# A nanobody against a Rhodobacterales STAS domain

The target was a STAS domain-containing protein from Rhodobacterales, of which this sequence may represent one domain.

Target sequence: MRIAKMTTETQKHTLDLPNAFADLDPLVAFLNASRDKAVEVDCSKVAVMPSRCLQLLLGAEQQWRSEGLGFSVTNVNEGCRKSLTLLGLEPNRFEDEETV

The binder was a 124-residue nanobody.

Starting sequence: QVQLQESGGGLVQAGDSLRLSCAASGRTSSIYYMGWFRQAPGKEREFVAGIYPSDGLTHYADFVKGRFTISRDNVKNTVYLQMNSLKPEDTAVYYCAATTSKSFRLIPESFAYWGQGTQVTVSS

Folding the sequences together gives this model.
């Protein structure tokens, strides 16, 4: 039986990736510091999503899900969606389903 | 929209089992996480168990201690809570809840959709 991690907090990080070689250390530090909290990663400043960043986000998503913690990737833009498609994922991979 | 309907509550004796059901209707494919909360008189609503409908991954509050099991039937869009070894302290109204957002926490404020609640009373 998996015991849910109970939290009232969501931590937000704005991912700033101007190119494919951008440093991911800030994202890693944010994820490590936020392990017991729900997480939002804001992609509004992502120009290119390198595969190593995508793998980090997918791995983190799986880890947070395994502990009953919310994990969202928000403000996915056209550049990020193109990167997702080139890497074999649906461009809406991180988007919420609408119920309208 | 999503609509949730609980059933299966009732009066039982300590040590008994009970199975609650929550039928979802409407735009059920938009549900990201759903589960059960409970509220005893004079207490705040608290998380009991939850499930991701997409892959069936489940989580439980610590007080459950293996006594309850959440499961799903995606064909019927129904989630179940099997409650075994019931204790008087499990007496509460049990609510089914759902969220369409990946940015949730296991608190009532994160869930946009709620059932009406079903009473579970465990005597002695």

The site spanned the target's N-terminal stretch (M1 to T10), the helix bearing R65, the following loop and strand (G68 to S72), and the C-terminal region from R93 onward. Numbering is sequential along each chain, not by an antibody scheme.

Nothing here was measured: the structures were predicted, and each mutation was judged by a computed assessment of the interface. Each mutant was compared with the parent, the best design at that point.

## The target's N-terminal stretch

R105H, in CDR3, was predicted to boost binding. The arginine had lain against target T7, T8, E9 and A38, hydrogen bonding to T10 and the T8 backbone. Histidine kept all this and added a hydrogen bond to the E9 backbone, while binder L57 and I107 gained contacts with target S66 and T8. A compact polar ring seemed to suit this strand, and the mutant became the parent.

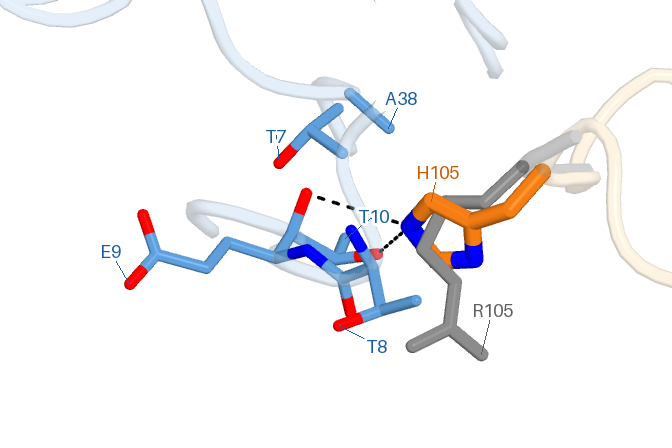
R105H beside target T7 to T10 and A38, with the old side chain gray, the new one orange and target residues blue. Throughout, dashed lines are the polar contacts of just the one model drawn; only those that persist from model to model count as bonds in the text.

T58A with H105F was expected to give a much weaker binder, and the model could not place it reliably. T58, in CDR2, had only grazed target R2, whereas phenylalanine lacked the polar ring atoms of H105. That made H105F the likelier culprit, though this pair could not establish it.

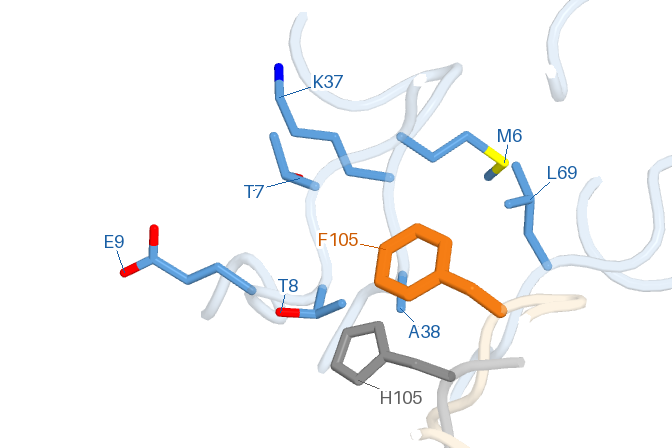
H105F with target M6 to E9, K37, A38 and L69.

With L106G, the modelled interface deteriorated sharply. This CDR3 leucine had rested against target M6, which glycine hardly reached, and binder Y32 also lost its hydrogen bond to target R65. Glycine probably both removed a hydrophobic anchor and loosened the loop.

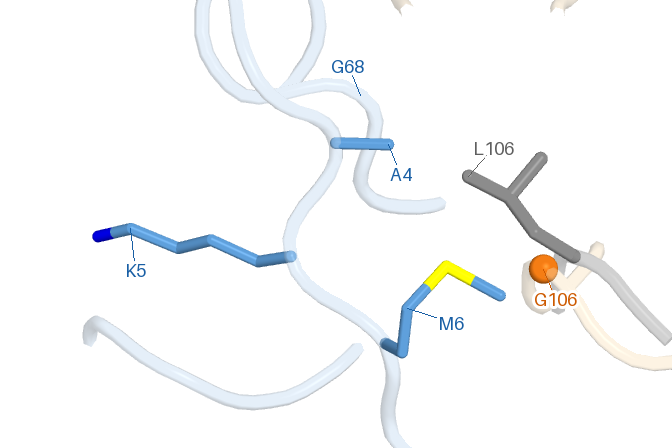
L106G near target A4, K5, M6 and G68.

## The R65 helix and its surroundings

D55S, in CDR2, was predicted to diminish binding. The aspartate had formed a salt bridge with target R65. Serine made only marginal contact, and was presumably too small to offer anything in exchange.

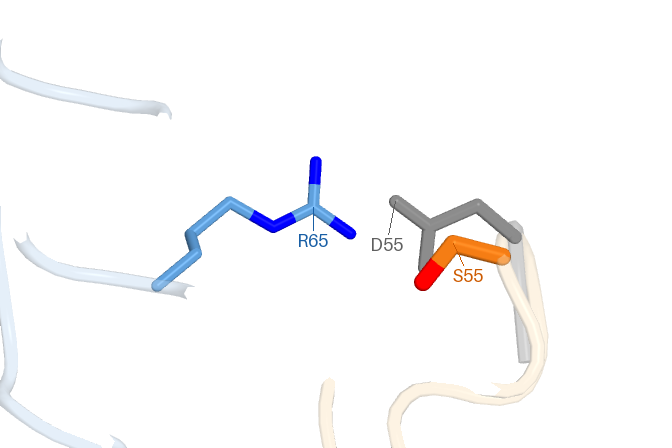
D55S opposite target R65.

The CDR3 mutation T100I produced a much poorer modelled interface. Threonine had just brushed target D96 and E97, and isoleucine just brushed D96. Binder R27 gained a salt bridge with target E98, while binder Y32 lost its hydrogen bond to R65. An acidic neighbourhood may disfavor a hydrophobic side chain, but these contacts hardly explained so large a drop.

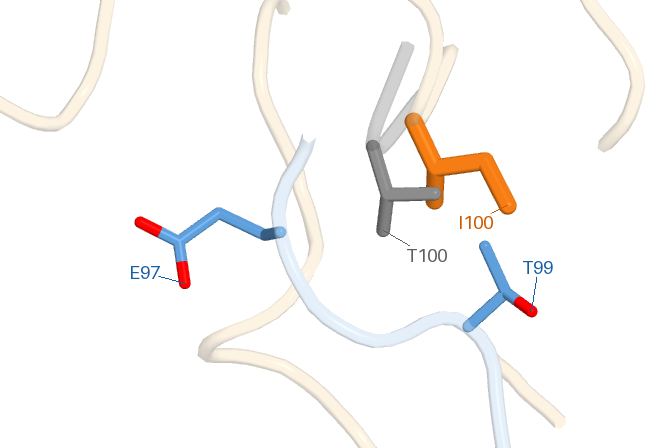
T100I alongside target E97 and T99.

F104T, also in CDR3, was expected to weaken binding greatly. Phenylalanine had covered target G70 and shared a backbone hydrogen bond with it. Threonine only skimmed L69 and G70, and neighbouring binder H105 lost its contact with target A38 and its bond to the E9 backbone. Glycine leaves the main chain exposed, so a broad ring probably made a better cover than a short, branched side chain.

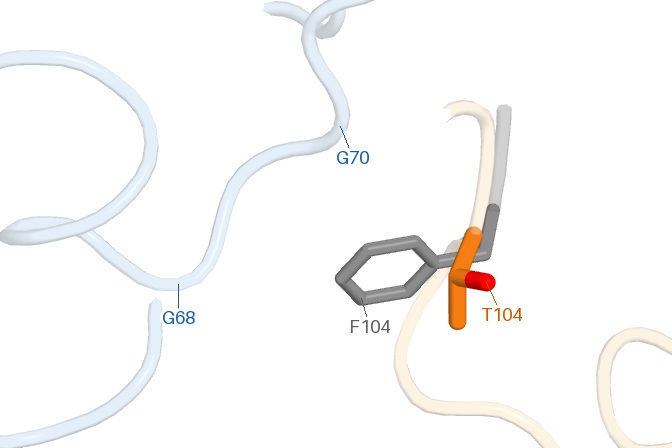
F104T beside target G68 and G70.

Predicted binding fell steeply with H59R, for which no dependable complex emerged. This CDR2 histidine had nestled among target R2, A4, S66, E67 and G68, hydrogen bonding to the backbone of R65, S66 and G68. Arginine was probably too long to reproduce that close fit at the helix end.

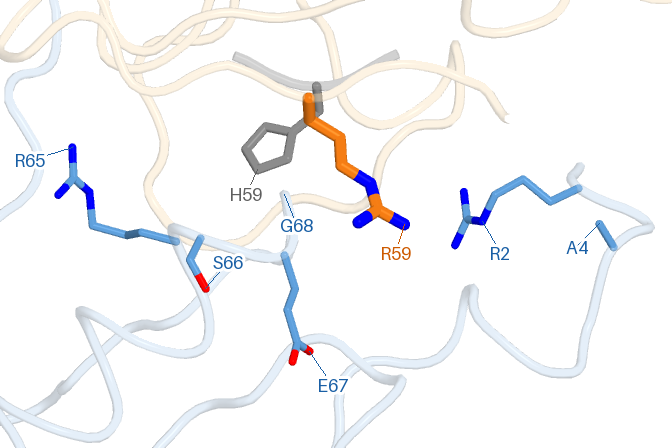
H59R amid target R2, A4 and R65 to G68.

S54A and L57H together gave what was expected to be a weaker binder. In CDR2, position 54 was only in glancing contact with target R65, before and after. L57 had leaned on target R2, R65 and S66, but histidine retained only S66, and binder F104 lost its backbone bond to target G70. Leucine may better suit the aliphatic stems of the arginines, although neither mutation was tested alone.

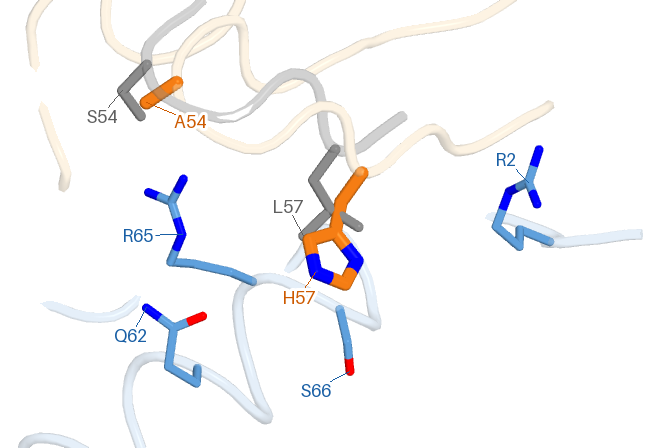
L57H and S54A with target R2, Q62, R65 and S66.

Combining R27K with D55A was predicted to diminish binding severely. In CDR1, lysine kept the arginine's contact with target T99 and also reached E98, hydrogen bonding to its backbone. Alanine, like serine earlier, gave up the salt bridge to target R65 with little in return, and the bond between binder F104 and target G70 disappeared. How the damage divided between the mutations was unclear.

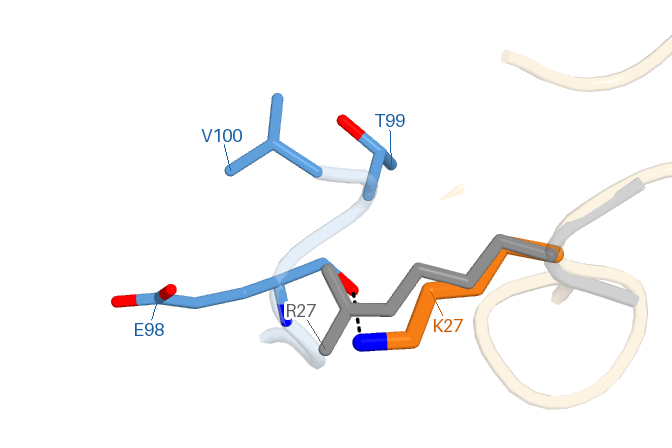
R27K next to target E98, T99 and V100.

The modelled interface deteriorated badly with L57Y plus H59Q, leaving no trustworthy binding geometry. In the parent, these residues had jointly covered target R2 and the helix end. Tyrosine may have crowded that space, or glutamine may have missed the histidine's hydrogen bonds to the target backbone.

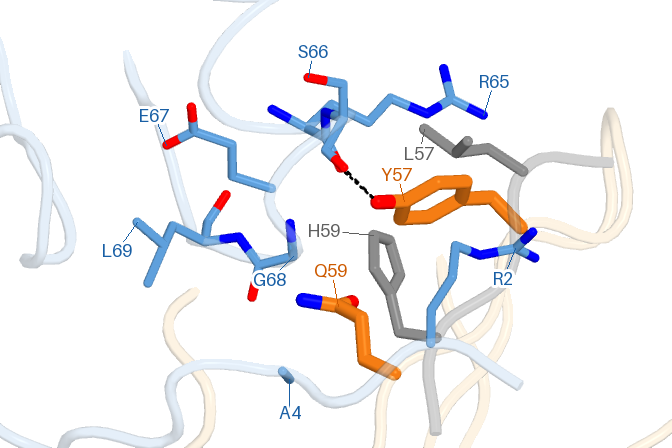
H59Q and L57Y near target R2, A4 and R65 to L69.

## The target's C-terminal region

K102W, in CDR3, was expected to be a far weaker binder, and its placement was uncertain. Despite lying near target R93, the lysine had formed a salt bridge with E61, touched F94 and hydrogen bonded to the R93 backbone. Its own backbone had bonded to target F71 and D96. A rigid, uncharged indole could probably neither fit that space nor replace the salt bridge.

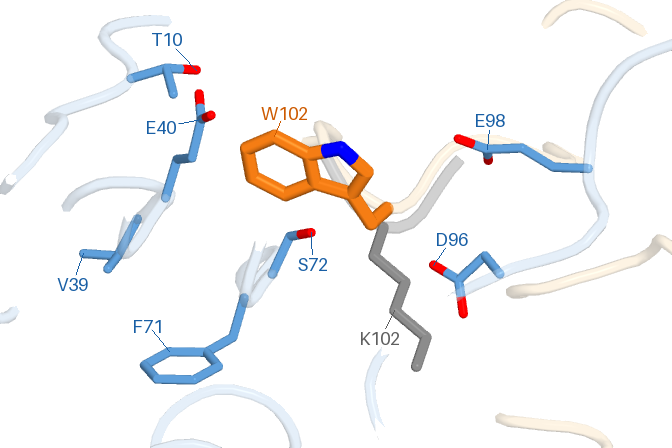
K102W with target T10, V39, E40, F71, S72, D96 and E98.

S30W, in CDR1, was expected to be a stronger binder. Serine had scarcely reached target E97, whereas tryptophan lay against both E97 and E98, and binder T100 gained a hydrogen bond to E98. The added surface apparently outweighed the loss of binder F104's backbone bond to target G70. This mutant became the parent.

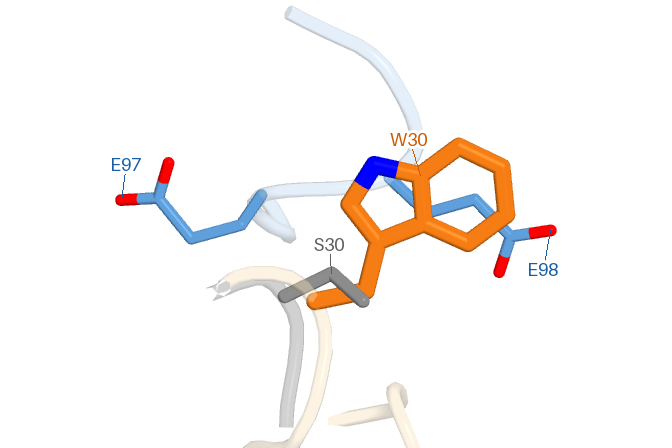
S30W beside target E97 and E98.

## The N-terminal strand and the helix face

H105F, this time alone, was predicted to cut binding substantially. Phenylalanine still made contacts, with target T8, E9, K37, A38 and L69, and binder F104 regained its bond to G70. However, the hydrogen bonds from position 105 to target T8, E9 and T10 were gone, suggesting that a ring without polar atoms was not enough.

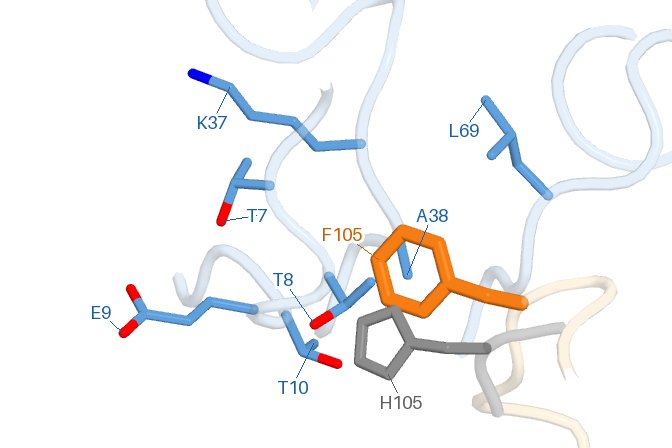
H105F with target T7 to T10, K37, A38 and L69.

For D55K with I107L, predicted binding dropped heavily and the model found no convincing arrangement. Lysine replaced the salt-bridge partner of target R65 with a like charge, while leucine reshaped a CDR3 side chain that had rested on target T8. Repulsion was a plausible cause, but was not isolated.

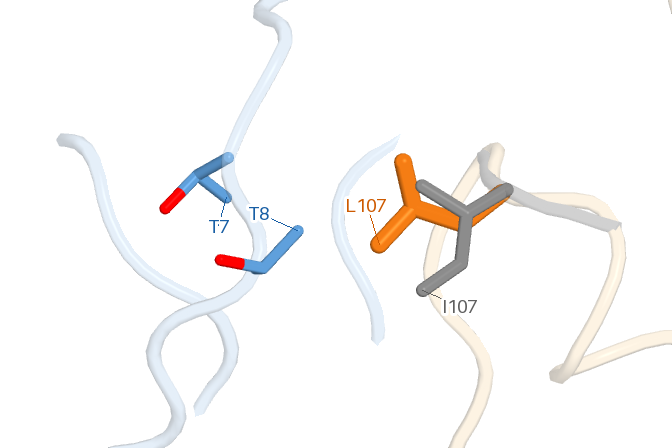
I107L, overlaid on the earlier design's pose, near target T7 and T8.

With Y52F and D55Y, both in CDR2, the modelled interface improved. F52 kept its predecessor's contact with target R65 and added G68. Y55 lay against R65 in place of the salt bridge, and binder Y32 switched from hydrogen bonding to packing there. Binder K102 also regained its salt bridge with target E61. Aromatic rings can pair well with arginine, so this cluster may have supplied what serine and alanine could not. Neither mutation could be credited alone, and both passed into the new parent.

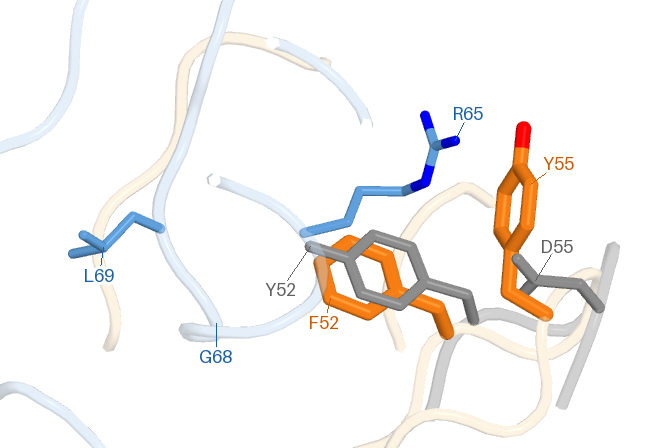
Y52F and D55Y around target R65, G68 and L69.

L106S was expected to make a much weaker binder. Serine abandoned the leucine's contact with target M6 and only grazed G68, while binder framework residue F47 lost touch with target A4 and M6. As with glycine, removing the leucine seemed to undo a small hydrophobic cluster.

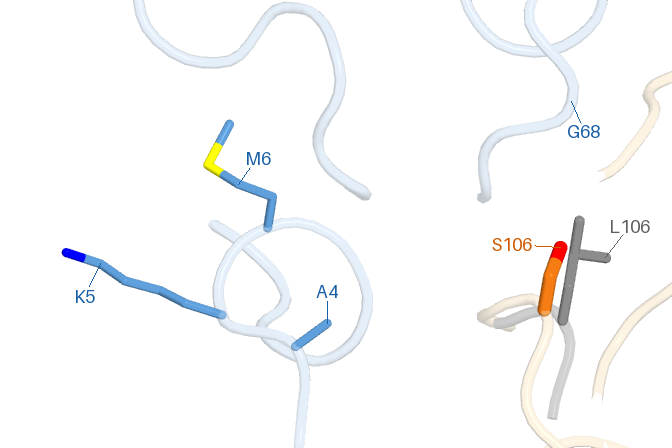
L106S near target A4, K5, M6 and G68.

The reversion H105R was predicted to diminish binding markedly, and yielded no reliable complex. Histidine had been touching target T8 and E9 and hydrogen bonding to T10 and the T8 backbone. Arginine had made similar contacts in the starting design, so the size of the loss was unexplained, though its direction matched the earlier comparison.

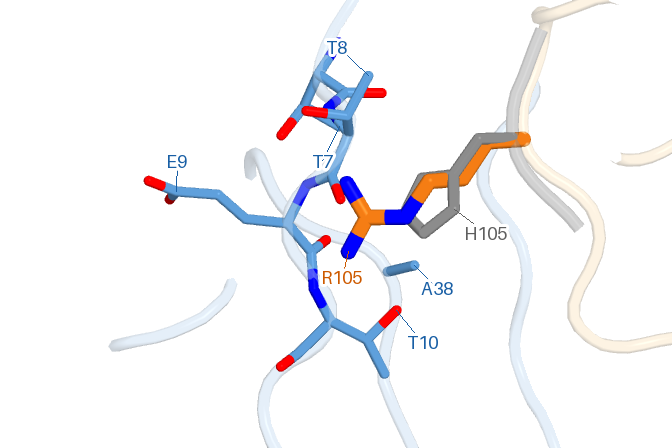
H105R, overlaid on the earlier design's pose, beside target T7 to T10 and A38.

## What the target wants from a binder

The best design carried S30W, Y52F, D55Y and R105H. Its interface was confidently modelled, and it was predicted to bind far better than the starting nanobody.

Final sequence: QVQLQESGGGLVQAGDSLRLSCAASGRTSWIYYMGWFRQAPGKEREFVAGIFPSYGLTHYADFVKGRFTISRDNVKNTVYLQMNSLKPEDTAVYYCAATTSKSFHLIPESFAYWGQGTQVTVSS

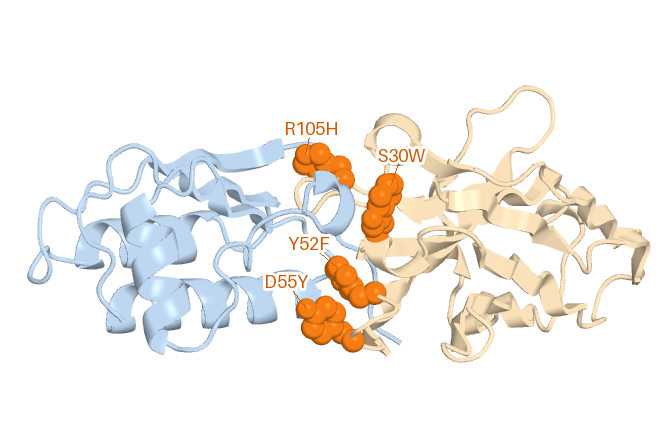
The final complex, with the target pale blue, the binder pale orange and side chains that differ from the start as orange spheres.

Along the target's N-terminal stretch, the predictions favored a compact hydrogen-bonding histidine at binder position 105 and hydrophobic leucine at 106, against target M6. Binder F47 and Y60, never mutated, also held this stretch.

At the helix, they favored surrounding target R65 with binder Y32, F52, Y55 and L57, and keeping H59 against the backbone at the helix end. Further along, they favored binder F104's broad ring over target G70, K102's slender, charged side chain near target E61, a large W30 against target E97 and E98, and polar T100 nearby.

The changes to avoid, by these predictions, were shrinking binder residue 104 or 106, putting phenylalanine or arginine at 105, replacing H59, and introducing hydrophobic bulk at 100 or 102. At position 55, giving up the salt bridge was favored only when aromatic packing took its place, alongside Y52F.